Side-chain chemistry of a minibinder against mycothiol acetyltransferase

How can a small helical protein cover exposed hydrophobic side chains while also satisfying the charged and polar groups beside them? That was the problem posed by this site on mycothiol acetyltransferase from Cyanobacteriota, where phenylalanine, leucine and isoleucine lay among aspartates, amides and accessible backbone, mostly in loops.

The target sequence was: MIDCSRIQFDEDKSKIDLLQLRELFNLTAFWAIDRRLEDLETAIDHSDPVVTVWNERQLIGFARATSDGIYRATIWDVIVHPDYQGAGLGRKLVETVLAHPRMNRVERVYLMTTNQQQFYQRIGFQNNAMTTMVLFNRYPEEFSYPAIEVKKKRSL

The starting minibinder, 94 residues long, was: MKKLDKEIKKLEKIADEMEKSSKENGGRLSDEDLKLLLDILGNNVYQKLMRALSKIPPKSEKERAEIEERKERVRAIFKKLARVHYNHVEAINQ

All structures and binding effects described here were predicted by computer, and none was measured. Each design was made from the best one so far, the baseline, and compared with it.

The first design combined Q47M and M50R in the binder's third helix, and predicted affinity fell. In the baseline, Gln47 hydrogen-bonded to the target's Thr28 backbone and to its Gln85, while Met50 rested against the target's Leu27. The variant could not be placed reliably. Losing the amide or putting a charge beside a leucine could each have hurt.

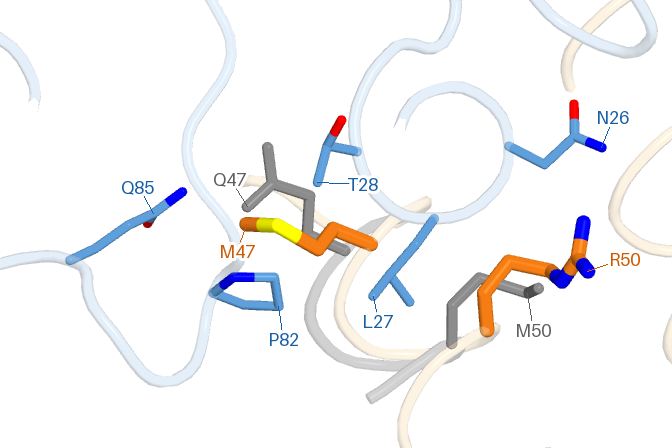
Q47M and M50R are shown with old side chains in gray, new ones in orange, and target residues, including Leu27, Thr28 and Gln85, in blue. Only one of the repeated predictions is pictured each time, with dashes for its possible hydrogen bonds; the text counts only contacts that most of the models share.

Q47A, on its own, was disfavored by the calculation. No trustworthy pose emerged, but alanine's methyl group could not have made either of glutamine's hydrogen bonds, which suggested that they helped to position the binder.

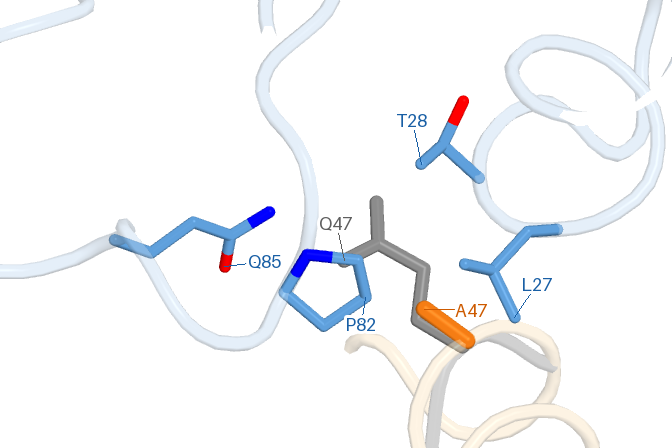
Q47A is laid onto the baseline pose near target Leu27, Thr28, Pro82 and Gln85.

A82M with E90D, both in the fourth helix, left predicted affinity about the same. Ala82 had only grazed the target's Phe30, and methionine settled against the ring. Meanwhile the shorter Asp90 gave up Glu90's contact with target Phe136, and the binder's Lys79 lost its close packing with target Asp34. Gains and losses may have cancelled, and the baseline stayed.

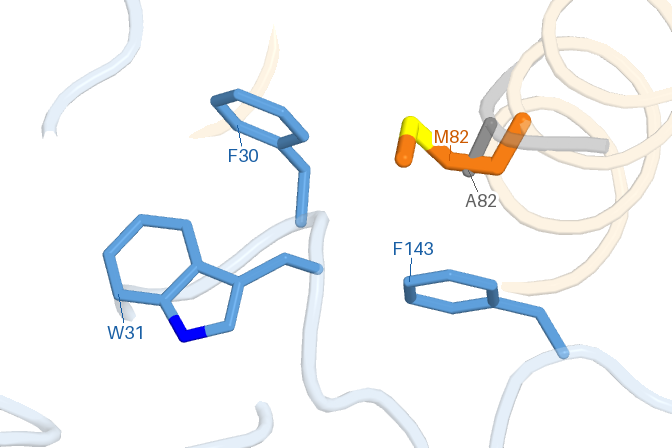
A82M is shown with target Phe30, Trp31 and Phe143.

Y46G, in the third helix, was expected to give a weaker binder. Tyr46 had nestled among the target's Asn26, Leu27, Thr28, Phe30 and Ile33, with a hydrogen bond to the Asn26 backbone. The glycine design had no dependable placement, plausibly because both the ring and its hydroxyl were gone. Glycine may also have loosened the helix.

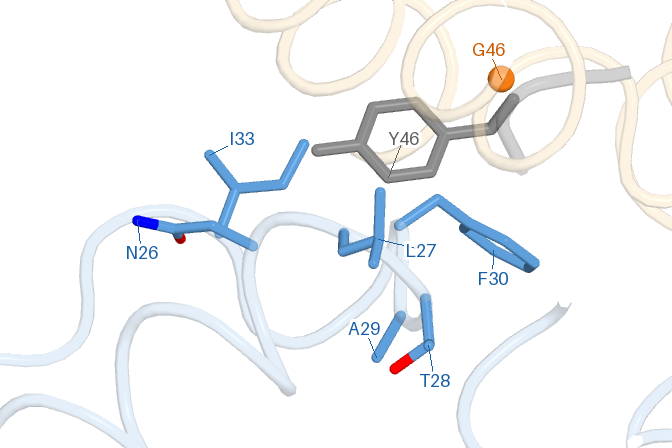
Y46G is laid onto the baseline pose beside target Asn26 through Phe30 and Ile33.

K62E was predicted to be harmless, but brought no gain and was not kept. Neither lysine nor glutamate at this fourth-helix position made lasting contact with the target, which probably explained why reversing the charge mattered so little.

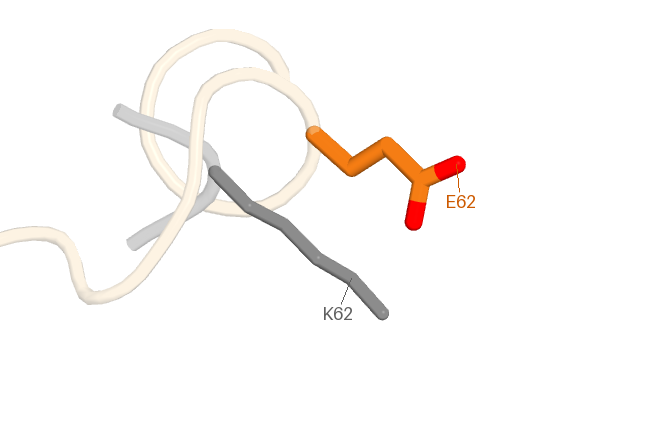
K62E is shown with no target residue near enough to draw.

With K79Y, further along that helix, predicted affinity fell. Lys79 had lain against the target's Ile33 and Asp34 and formed a salt bridge with the latter. Lysine suited that pair, offering a hydrocarbon stem to one and a positive tip to the other. The tyrosine variant's pose was uncertain, but the missing charge was a likely cause.

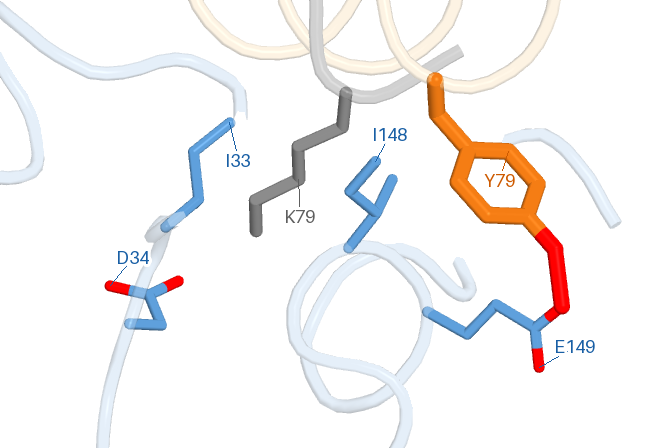
K79Y is shown with target Ile33, Asp34, Ile148 and Glu149.

Y46D was predicted to be harmful, and no reliable complex was obtained. Aspartate was presumably too short to replace tyrosine's bond to the target's Asn26 backbone, and its charge costly to bury near Phe30 and Ile33. As with glycine, the result pointed to a need for the large aromatic side chain.

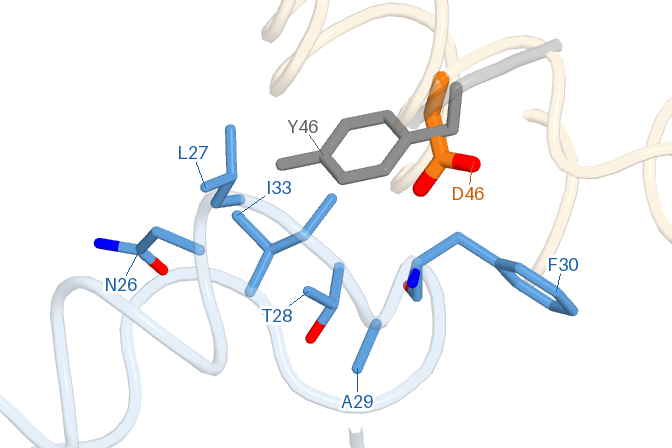
Y46D is laid onto the baseline pose among target residues including Asn26, Phe30 and Ile33.

G42S, in the second helix, was neither favored nor disfavored. Glycine had scarcely reached the target's Asn115, whereas serine made fuller contact. That extra touch apparently added little, and glycine was retained.

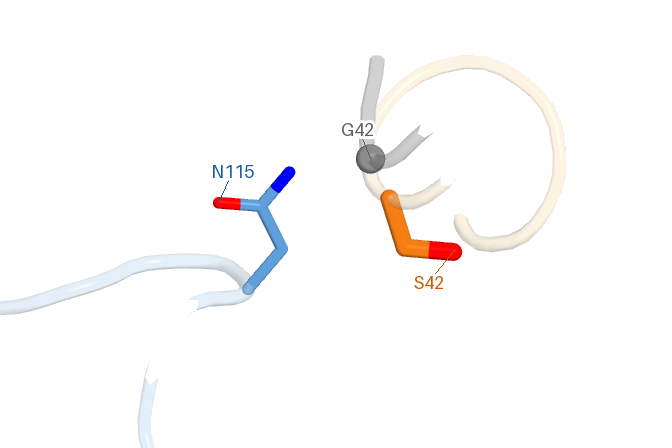
G42S is shown beside target Asn115.

R75K, in the fourth helix, raised predicted affinity and became the baseline. Arg75 had contacted the target's Ile33 and formed a salt bridge with Asp34. Lysine kept both interactions and also reached the target's Asn26. Since the charge was unchanged, the slimmer end of lysine may simply have fitted better.

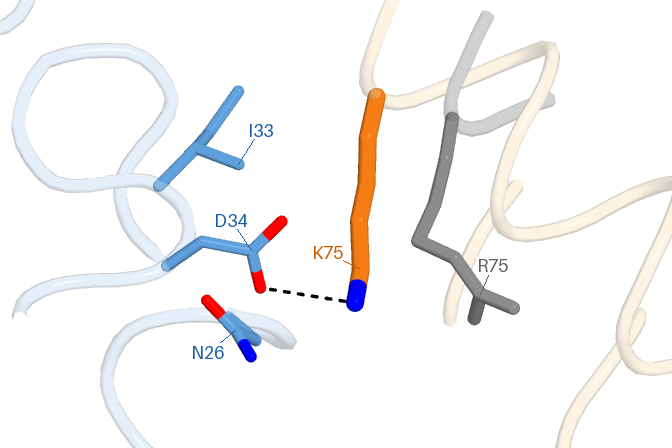
R75K is shown with target Asn26, Ile33 and Asp34.

The design carrying K75L and Y86L was expected to be a much weaker binder. Leucine at 75 could not sustain the salt bridge to target Asp34, and leucine at 86 replaced a fourth-helix ring that had leaned on target Phe136 and Pro146. With both changed together and no credible pose, the loss could not be assigned to either.

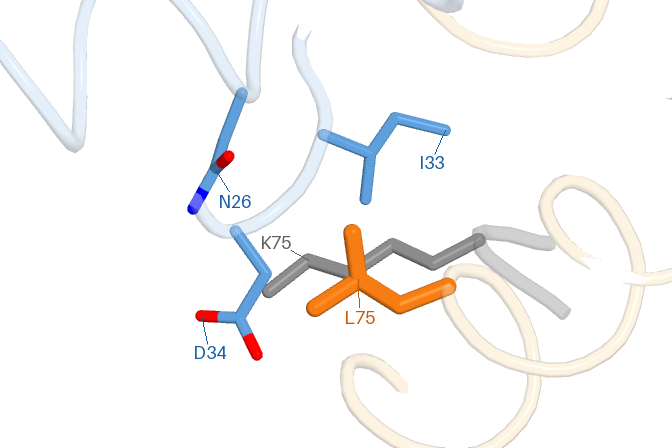
K75L is shown with target Asn26, Ile33 and Asp34.

A82G with E90R made no appreciable difference to predicted affinity. Position 82 had no persistent target contact before or after, and Arg90 lay against target Phe136 as Glu90 had. The pose shifted, bringing the binder's Lys23 and Asn87 against target Tyr145, but without net benefit, so neither mutation was carried forward.

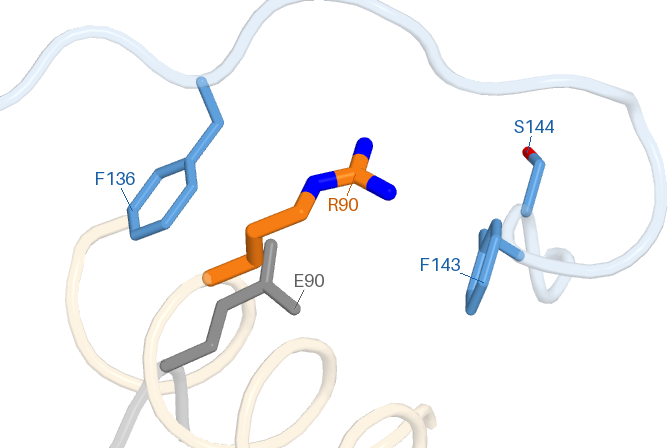
E90R is shown with target Phe136, Phe143 and Ser144.

K75H lowered predicted affinity. Histidine preserved the contacts with the target's Asn26 and Ile33 but lost the salt bridge to Asp34, as might be expected of a shorter, mostly neutral side chain. Read alongside the arginine and leucine variants, this suggested that position 75 needed a positive charge as well as a good fit.

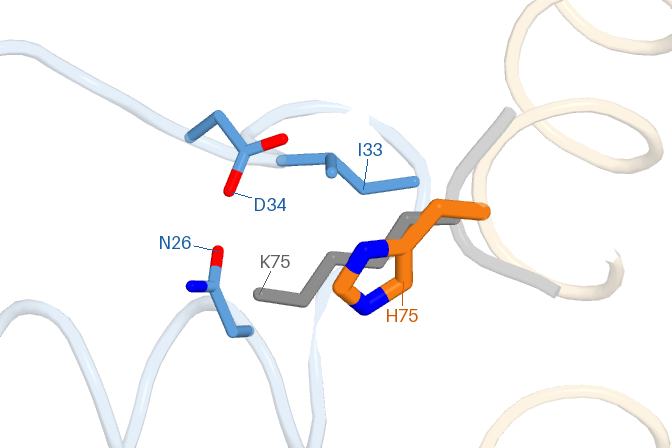
K75H is shown with target Asn26, Ile33 and Asp34.

R51Y, in the third helix, was favored by the calculation and joined Lys75 in the baseline. Arg51 had touched the target's Pro82 and formed a salt bridge with Asp83. Tyrosine lay against both residues and hydrogen-bonded to Asp83. Aromatic rings often sit well on proline, and exposed salt bridges compete with water, so broader contact plus a hydrogen bond may have outweighed the lost charge pair.

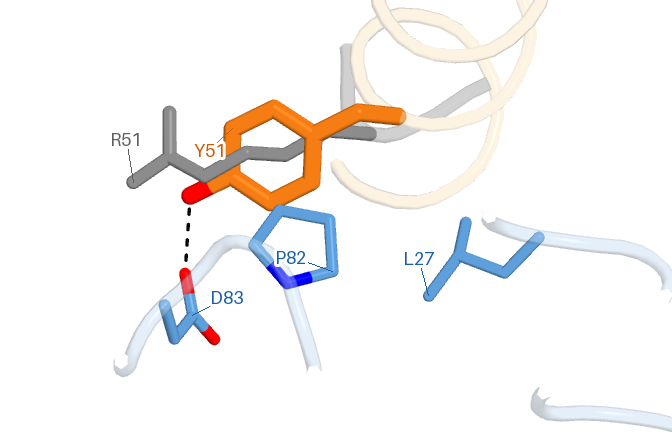
R51Y is shown with target Leu27, Pro82 and Asp83.

K55T, one helical turn away, left predicted affinity essentially unchanged and was not adopted. Lys55 had formed a salt bridge with target Asp83, while threonine made no sustained target contact. This charge pair therefore seemed dispensable.

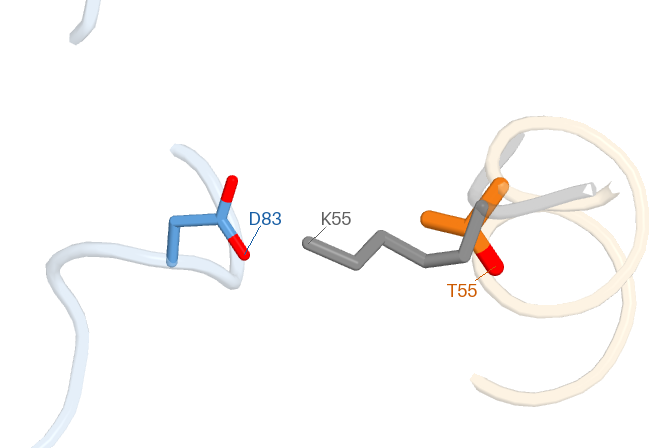
K55T is shown beside target Asp83.

L41R and K79R together were predicted to be helpful, and both entered the baseline. In the second helix, Arg41 rested on the target's Phe30 as leucine had. Arg79 kept lysine's contact with target Ile33 and its salt bridge to Asp34. The partners were unchanged, so the contacts did not explain the gain. Arginine can interact favorably with both aromatic rings and carboxylates, but neither mutation was tested alone.

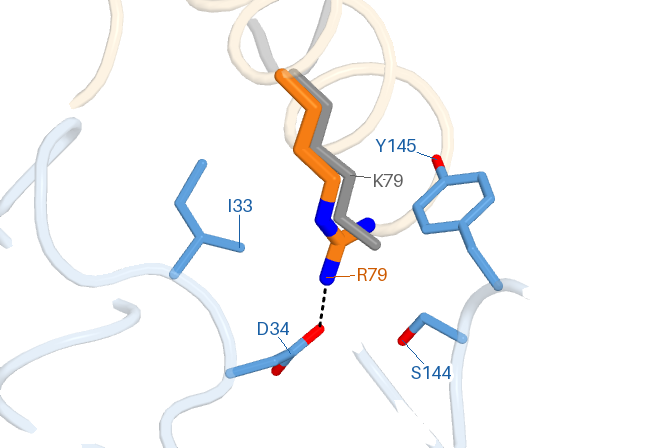
K79R is shown with the old binder laid onto the new pose, near target Ile33, Asp34, Ser144 and Tyr145.

Q47L was disfavored by the calculation and was not kept. Leucine maintained glutamine's contacts with the target's Thr28 and Pro82 but lost the hydrogen bonds to the Thr28 backbone and Gln85. A new hydrogen bond from the binder's Asn44 to target Asn115 did not make up the difference. Similar bulk was apparently no substitute for the amide, consistent with the alanine and methionine designs.

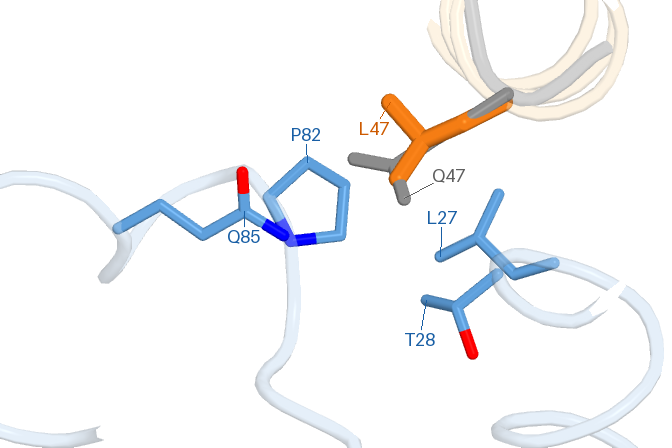
Q47L is shown with target Leu27, Thr28, Pro82 and Gln85.

The best design of the series carried L41R, R51Y, R75K and K79R. It was expected to be a much stronger binder than the start, and its interface was modelled with confidence.

Its sequence was: MKKLDKEIKKLEKIADEMEKSSKENGGRLSDEDLKLLLDIRGNNVYQKLMYALSKIPPKSEKERAEIEERKERVKAIFRKLARVHYNHVEAINQ

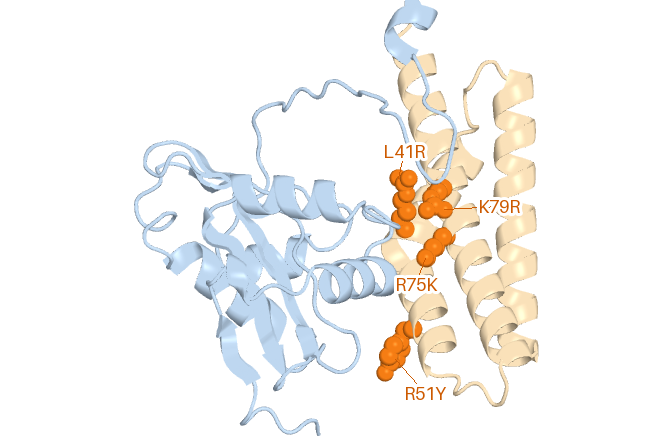
The whole final complex is shown with the target in pale blue, the binder in pale orange, and side chains that differ from the start as orange spheres.

Taken together, the predictions favored a third helix with tyrosine at 46 and glutamine at 47, each combining close packing with a hydrogen bond to the target's backbone. They also favored tyrosine over arginine at 51, against the target's Pro82 and Asp83. On the fourth helix they favored long, positive side chains at 75 and 79, lying across target Ile33 and pairing with Asp34. Lysine was preferred at 75, while arginine at 79 was favored in combination with arginine at 41, against target Phe30. The binder's Met50 covered target Leu27, and its Tyr86 and Val89 covered target Phe136, although their separate contributions were not tested.

The calculations were largely indifferent to the mutations tried at binder positions 42, 55, 62, 82 and 90. They argued against a small or acidic replacement for Tyr46, a nonpolar replacement for Gln47, and the loss of either positive charge facing the target's Asp34.